The starting design was a helical minibinder of 92 residues, modelled against an RNA-directed DNA polymerase from Gammaproteobacteria.

Target sequence: MCTLNERFYRLFNLAKRHDGFRHIESPYPKLKYIQRWINDNILSALPVHNNVFSYLQGKSHISNAKMHIGCKQMLKLDLVNFFGHISISQVEKVFIDCGYTEDLSNKLAKICTYYDHLPQGAPTSPALSNIIFYDLDCVFYDISQSNGLTYTRYADDLFFSGDNITKDVIDDIFSYLKDHGFSINDDKSRLVKDNQRKVVTGLVVQSDAIRVPKKMRRKFRKDSYYLIKNGYDNLGNERLFELLEVDELIGIGSYIKKVEPQNTYVSEALCELNKVKKSLMASASTT

Starting binder sequence: MSIIGRLQSQLFYLREFQNQSMKYLKNFLKAVLKKVDKMIEEVEDDPELYEELIKLKNLVEDAINNAKDKKELQKKIQKVMKQLEKIIKMLQ

Backbone model:
Amino acid sequence: MCTLNERFYRLFNLAKRHDGFRHIESPYPKLKYIQRWINDNILSALPVHNNVFSYLQGKSHISNAKMHIGCKQMLKLDLVNFFGHISISQVEKVFIDCGYTEDLSNKLAKICTYYDHLPQGAPTSPALSNIIFYDLDCVFYDISQSNGLTYTRYADDLFFSGDNITKDVIDDIFSYLKDHGFSINDDKSRLVKDNQRKVVTGLVVQSDAIRVPKKMRRKFRKDSYYLIKNGYDNLGNERLFELLEVDELIGIGSYIKKVEPQNTYVSEALCELNKVKKSLMASASTT
Amino acid sequence: MSIIGRLQSQLFYLREFQNQSMKYLKNFLKAVLKKVDKMIEEVEDDPELYEELIKLKNLVEDAINNAKDKKELQKKIQKVMKQLEKIIKMLQ
């Protein structure tokens, strides 16, 4: 068991944004190629719950946040070591349920796992997590529908929102997670009450819209104002490195516009940034 | 702006500015290096991308520090552009 995994995986740590390290179990290229083939040709055809927004083409953290517009209360649950709590037996069952033999299903499960769990870093782990969590997603959807709530999941983050989230509902959700072998990160999980700021997948959820965090809007306004004002006034060749900054601000502004299509400042700033870009490129061509 | 978008921007401008002065190209490469350092800090759950960004960083630093004339600098910039193309292809 261990010997095969040691030849096909690298272990290393990536720094997190908030201190600490993310422990990565990365397959070497040959194993990664096989896992990509399994992902694209086997796993992609398997059902995932409609209220899952992570790891899916056509869905995003933006569409996830939009589902929760207008809520008064929100329960946010973060699962501890999500991939690490998904066992090789659960992965094997996915392949058995596809109709593969027990022997082939065992081999496929070994290819997709590091020791006894889904690895952080394998191309198959995201899809398998969505497939394996399907039954719980159905349960949480049904609980939510019965209680006037909206349920979504984004990877290991669960979101329940509505007008009133009772203790009985919360206890039911916790019981189902526990019964299926999952643990909640109490430090990152919370019930957000009426009149408290609601954040879903990095976006602020309001009564009628979603918004990017205020810090992002303020930084964009400041940085765009600076480049618009100074970029046109200083069109010499020594300013061409600012094209990288202009492109990044255009990208950031485009993201904000996607989240907040009614934001007129961002629309106007994007127009002006494109004019600055044209001017800087024209200056480069004449020298 | 996504990592792939920043890499595409860098590749585009390196192609456009190949005929600029050696001083200008080195200053532009310093701006690229600053952006590459930021991208390395942002990588999550992708050790292959991390390693390829480190390789990119080393190529950019080599171009800045070790090119003696413009012909040599342009040759090193070709290596930088090839590495950018490789990473962009990985992310597509």

The binder's first two helices lay against a helical face of the target, with hydrophobic Leu240, Phe241, Leu243, Leu244 and Met281 beside acidic Glu245, Asp247 and Glu248. Its third helix and the preceding loop reached another patch, around the target's Arg10, Arg22 and Lys32. All structures and binding effects here are computed estimates, still to be confirmed by experiment. Each design carried replacements in the parent, meaning the best binder so far.

## Design 1

The Q10M, E16K, E48D variant was predicted to enhance affinity and became the parent. In the binder's third helix, Asp48 kept the salt bridge to the target's Lys32 and added one to Arg10, so the shorter acid may have fitted better between them. In the first helix, Lys16 gained packing against the target's Met281, while Met10, like the glutamine before it, only grazed Leu244. No replacement could be credited alone.

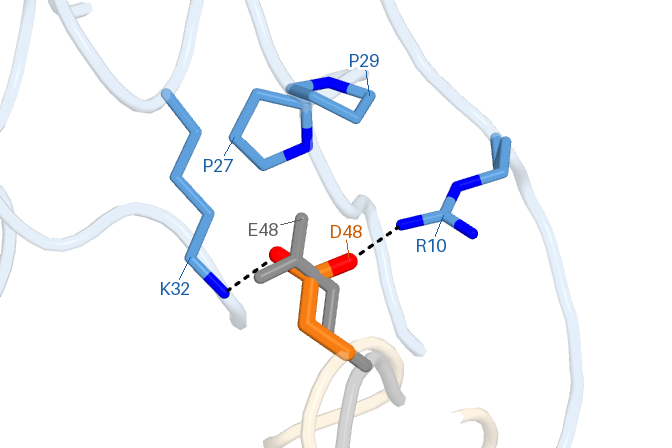
E48D near the target's Arg10 and Lys32, with the old side chain gray, the new one orange and target residues blue. Throughout, dashed lines are the polar contacts of just the one model drawn; the text counts only contacts that most of the models share.

## Design 2

Y24I with N27L appeared to improve predicted binding, and both were carried forward. In the binder's second helix, Ile24 packed against the target's Asn237 as well as Glu238, and Leu27 lightly touched Glu238 and Phe241, where asparagine had made no steady contact. The binder's Gln20 also gained a hydrogen bond to Asn237 and packing on Leu240, suggesting a closer fit along this edge.

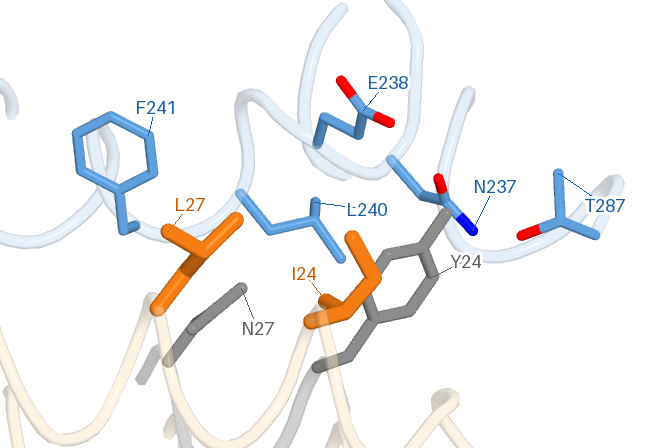
Y24I and N27L near the target's Asn237, Glu238, Leu240 and Phe241.

## Design 3

Per the model, Q20F with A31Y probably lowered affinity sharply, so the parent stayed. The binder's loop residue Phe20 reached the target's Ala284 and Thr287 but lost the hydrogen bond to Asn237. In the second helix, Tyr31 extended beyond alanine's contact with the target's Phe241 to Leu244 and Glu245. Meanwhile the binder's Lys23 lost its salt bridge to Glu238, and its Phe28 left Leu240. The added bulk may have displaced the helix.

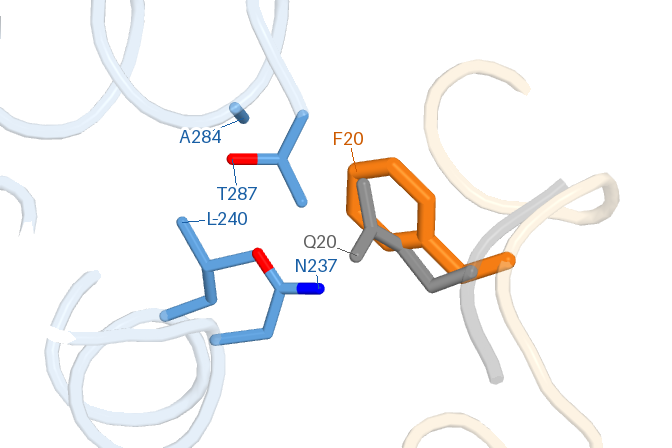
Q20F among the target's Asn237, Leu240, Ala284 and Thr287.

## Design 4

F28L and E51L came next, and predicted affinity worsened. The binder's Phe28 had spanned the target's Leu240, Phe241 and Leu244, whereas the smaller leucine only brushed the last two. In the third helix, Leu51 could not keep glutamate's salt bridge to the target's Arg10. Either loss could have contributed, and neither replacement was kept.

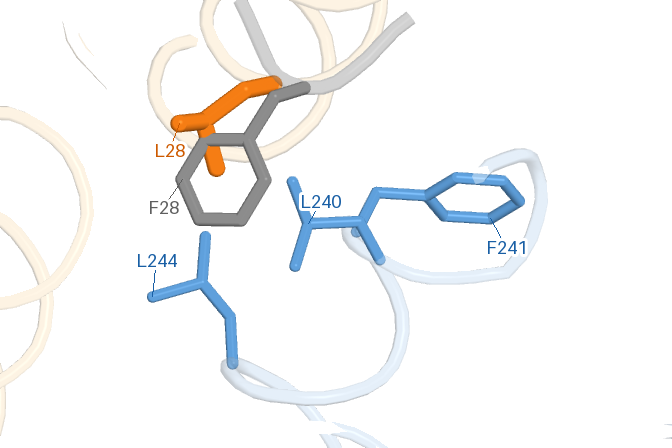
F28L facing the target's Leu240, Phe241 and Leu244.

## Design 5

Computed affinity after F12Y and D45A was about unchanged, and the parent was retained. The binder's Tyr12 packed on the target's Met281 as phenylalanine had. In the loop, Ala45 still touched the target's Ile24 but gave up the salt bridge to Arg22. That bridge may have been dispensable, or offset by gains such as one between the binder's Arg6 and the target's Glu248.

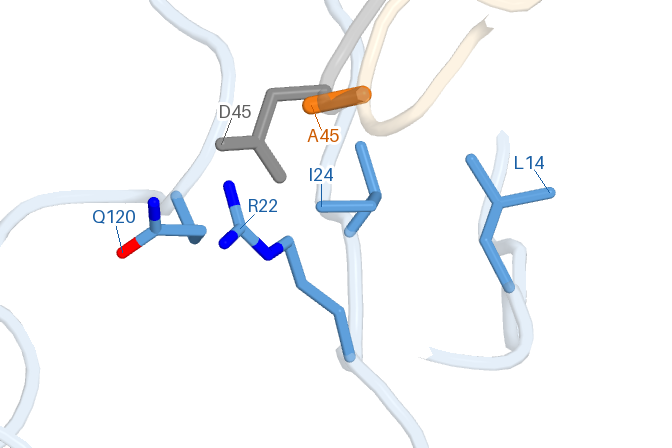
D45A beside the target's Arg22 and Ile24.

## Design 6

The A31Y, D45Y variant was predicted to reduce affinity greatly and was dropped. The binder's Tyr31 again spread onto the target's Leu244 and Glu245, and this time the binder's Lys35 lost its packing on Leu244. Tyr45 traded the salt bridge with the target's Arg22 for a hydrogen bond and reached Gln120. A second large setback involving A31Y suggested crowding there, although the replacement was never tested alone.

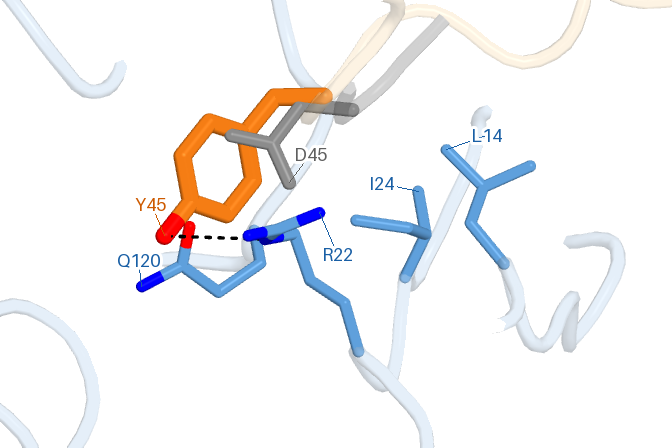
D45Y near the target's Arg22, Ile24 and Gln120.

## Design 7

V32I with L53A appeared to strengthen modelled binding, making this design the parent. The local contacts did not explain why: the binder's Ile32 touched the target's Leu244 less than valine had, and position 53 made no steady contact before or after. Elsewhere, the binder's Leu27, Glu44 and Pro47 gained packing on the target's Phe241, Leu14 and Arg10, respectively, while its Glu51 lost the bridge to Arg10. The helices may have settled differently.

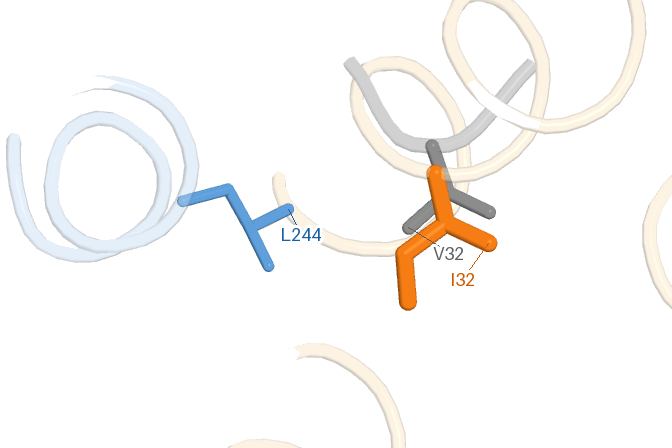
V32I next to the target's Leu244.

## Design 8

According to the model, S21H with D48E probably weakened binding, and both were discarded. The binder's loop position 21 had no steady target contact as either residue. Glu48 kept the salt bridge to the target's Arg10 but lost Lys32, as did the binder's Asp46. As in Design 1, aspartate seemed the better length for engaging both basic residues.

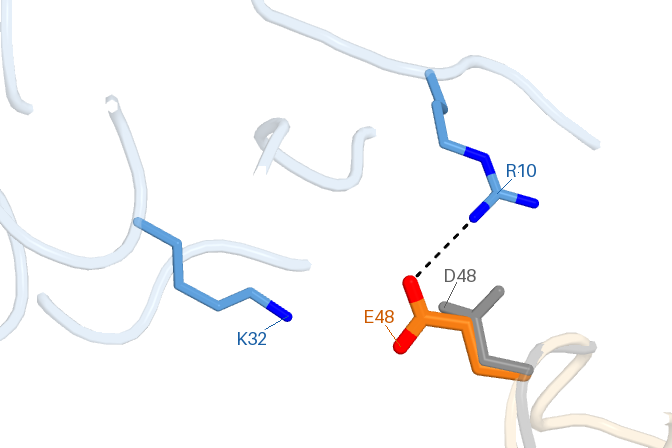
D48E near the target's Arg10 and Lys32, with the old binder laid onto the new pose.

## Design 9

Y13F and D45E were introduced, and predicted affinity fell steeply, leaving the parent in place. In the binder's first helix, Tyr13 had packed on the target's Leu243 and hydrogen-bonded to Asp247. Phenylalanine packed more widely, adding Leu244 and Met281, but had no hydroxyl for that bond. Glu45 kept the bridge to the target's Arg22 and added contact with Leu14, so the missing hydroxyl was the likelier cause.

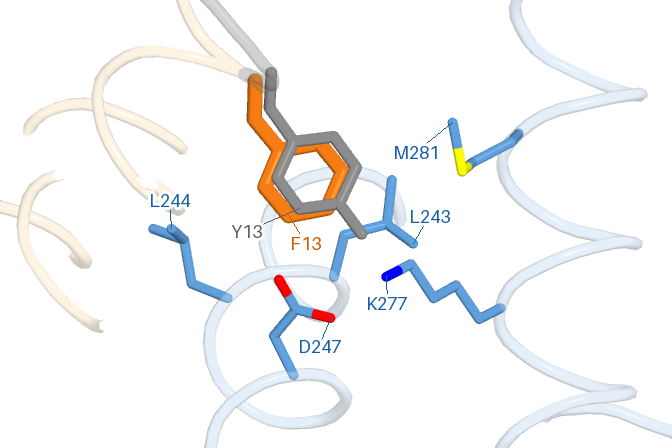
Y13F among the target's Leu243, Leu244, Asp247 and Met281.

## Design 10

Expected affinity after Y13D, A31L and D46E was greatly reduced, and none was kept. The model could not place this binder reliably, so its contacts were unknown. Asp13 removed the binder's ring and would have put negative charge near the target's Asp247. Leu31 added bulk facing the target's Phe241, and Glu46 lengthened a loop residue that had paired with Lys32. Any of these could have mattered.

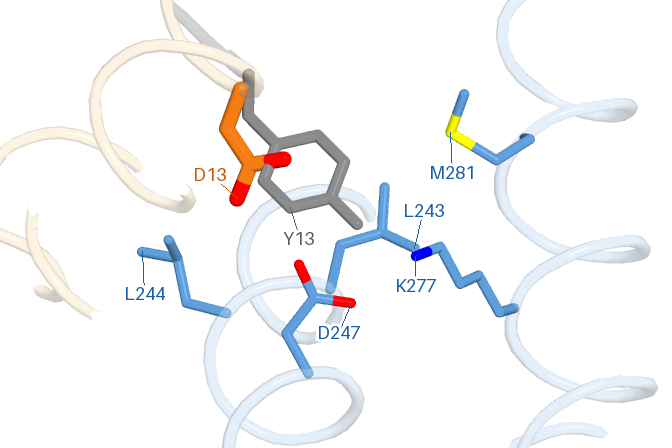
Y13D near the target's Leu243 and Asp247, with the variant laid onto the parent's pose.

## Design 11

The Y13I, A31L variant was a strongly affinity-reducing change in the prediction and was set aside. Again no trustworthy binding arrangement emerged. At binder position 13, isoleucine offered a hydrophobic side chain but neither tyrosine's reach nor its hydrogen bond to the target's Asp247. Possible crowding by the binder's Leu31 could not be separated from that loss.

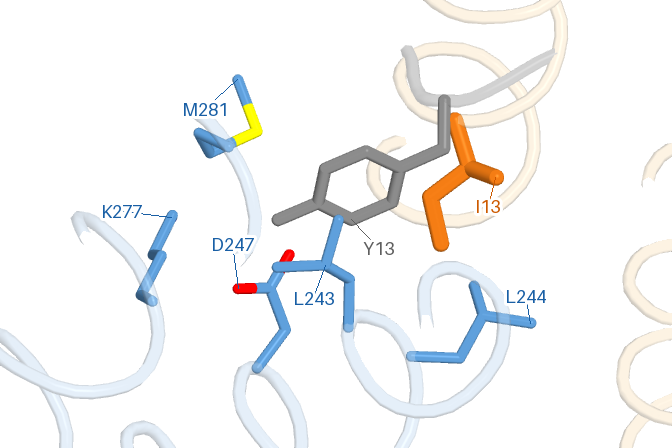
Y13I near the target's Leu243 and Asp247, with the variant superposed on the parent's pose.

## Design 12

F17Y with E44F appeared to impair predicted binding, so the parent stood. The binder's Tyr17 kept phenylalanine's packing on the target's Leu240, Leu243 and Ala284, and Phe44 touched Leu14 as glutamate had. These contacts left the decline unexplained. Possibly the hydroxyl was poorly accommodated among nonpolar residues, or the loop lost a useful charge near the basic patch.

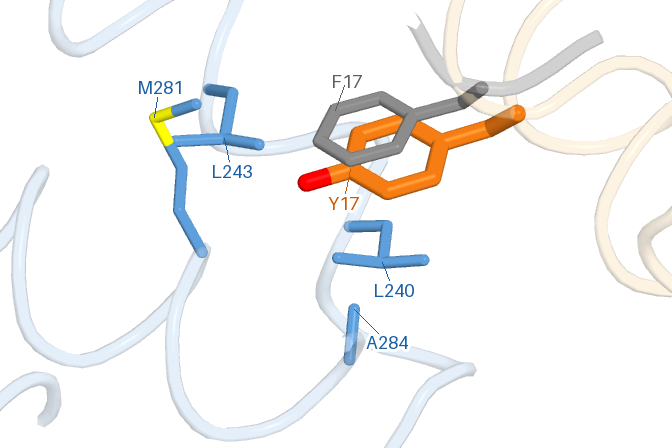
F17Y against the target's Leu240, Leu243 and Ala284.

## Design 13

Per the model, K23L with F28I probably caused a large drop in affinity, and neither was retained. The binder's Leu23 lost lysine's salt bridge to the target's Glu238 and found no steady substitute. Ile28, like leucine earlier, lost the target's Leu240 and scarcely reached Phe241 and Leu244. Both results suggested that this surface suited a broad aromatic ring.

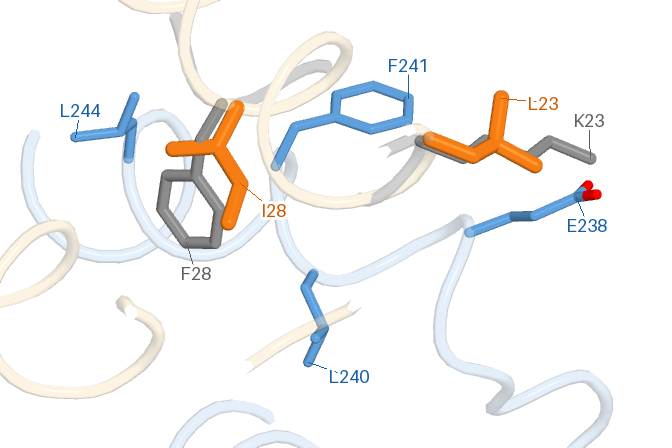
F28I and K23L facing the target's Glu238, Leu240, Phe241 and Leu244.

## Design 14

With M1D, Y13Q and I24T, predicted affinity worsened greatly, and the parent was kept. The binder's placement was too uncertain to read contacts. Asp1 would have brought an acid to where methionine packed on the target's Asp247 and Glu248. Gln13 could donate hydrogen bonds but lacked tyrosine's ring and length, and Thr24 offered less surface for packing on the target's Asn237. Their separate effects remained unresolved.

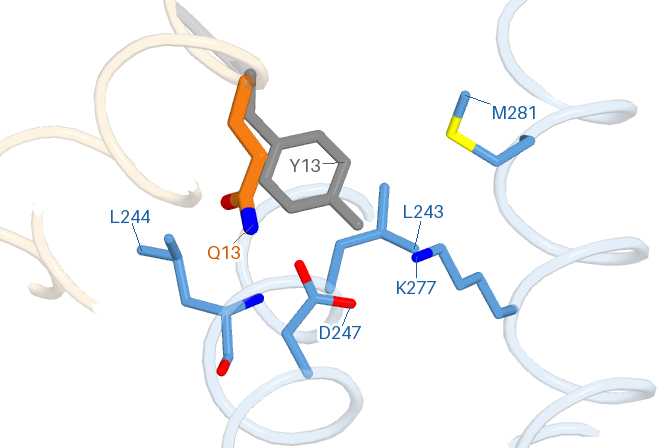
Y13Q near the target's Leu243 and Asp247, with the variant placed on the parent's pose.

## What the predictions favor

Design 7 was the best overall, carrying Q10M, E16K, Y24I, N27L, V32I, E48D and L53A. Its interface was confidently modelled, and its predicted binding was far better than the start's.

Final binder sequence: MSIIGRLQSMLFYLRKFQNQSMKILKLFLKAILKKVDKMIEEVEDDPDLYEEAIKLKNLVEDAINNAKDKKELQKKIQKVMKQLEKIIKMLQ

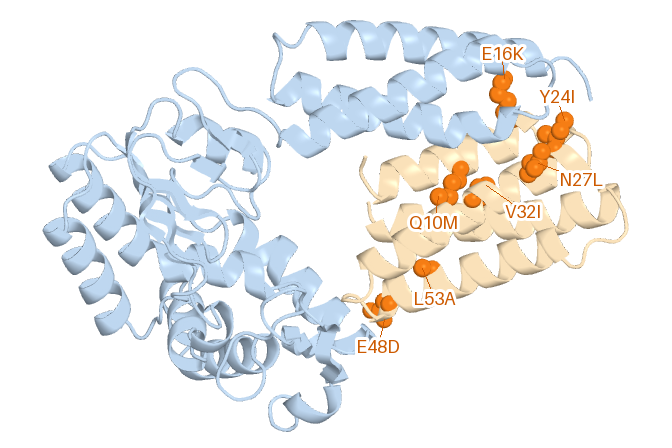
The final complex, with the target pale blue, the binder pale orange and side chains that differ from the start as orange spheres.

The predictions favored a binder with Phe17 and Phe28 covering the target's hydrophobic face around Leu240, and Tyr13 combining packing on Leu243 with a hydrogen bond to Asp247. Along the edge, they favored aliphatic residues at binder positions 24 and 27, a small Ala31, Gln20 bonding to the target's Asn237, and Lys23 and Lys35 meeting its glutamates. The target's Arg10 and Lys32 were best matched by short acids at binder positions 46 and 48, while position 45 tolerated alanine.

Because replacements always came in groups, these preferences remained inferences. The changes to avoid, on this computed evidence, were replacing the binder's Tyr13, enlarging Ala31, exchanging Phe28 for a smaller aliphatic residue and lengthening Asp48.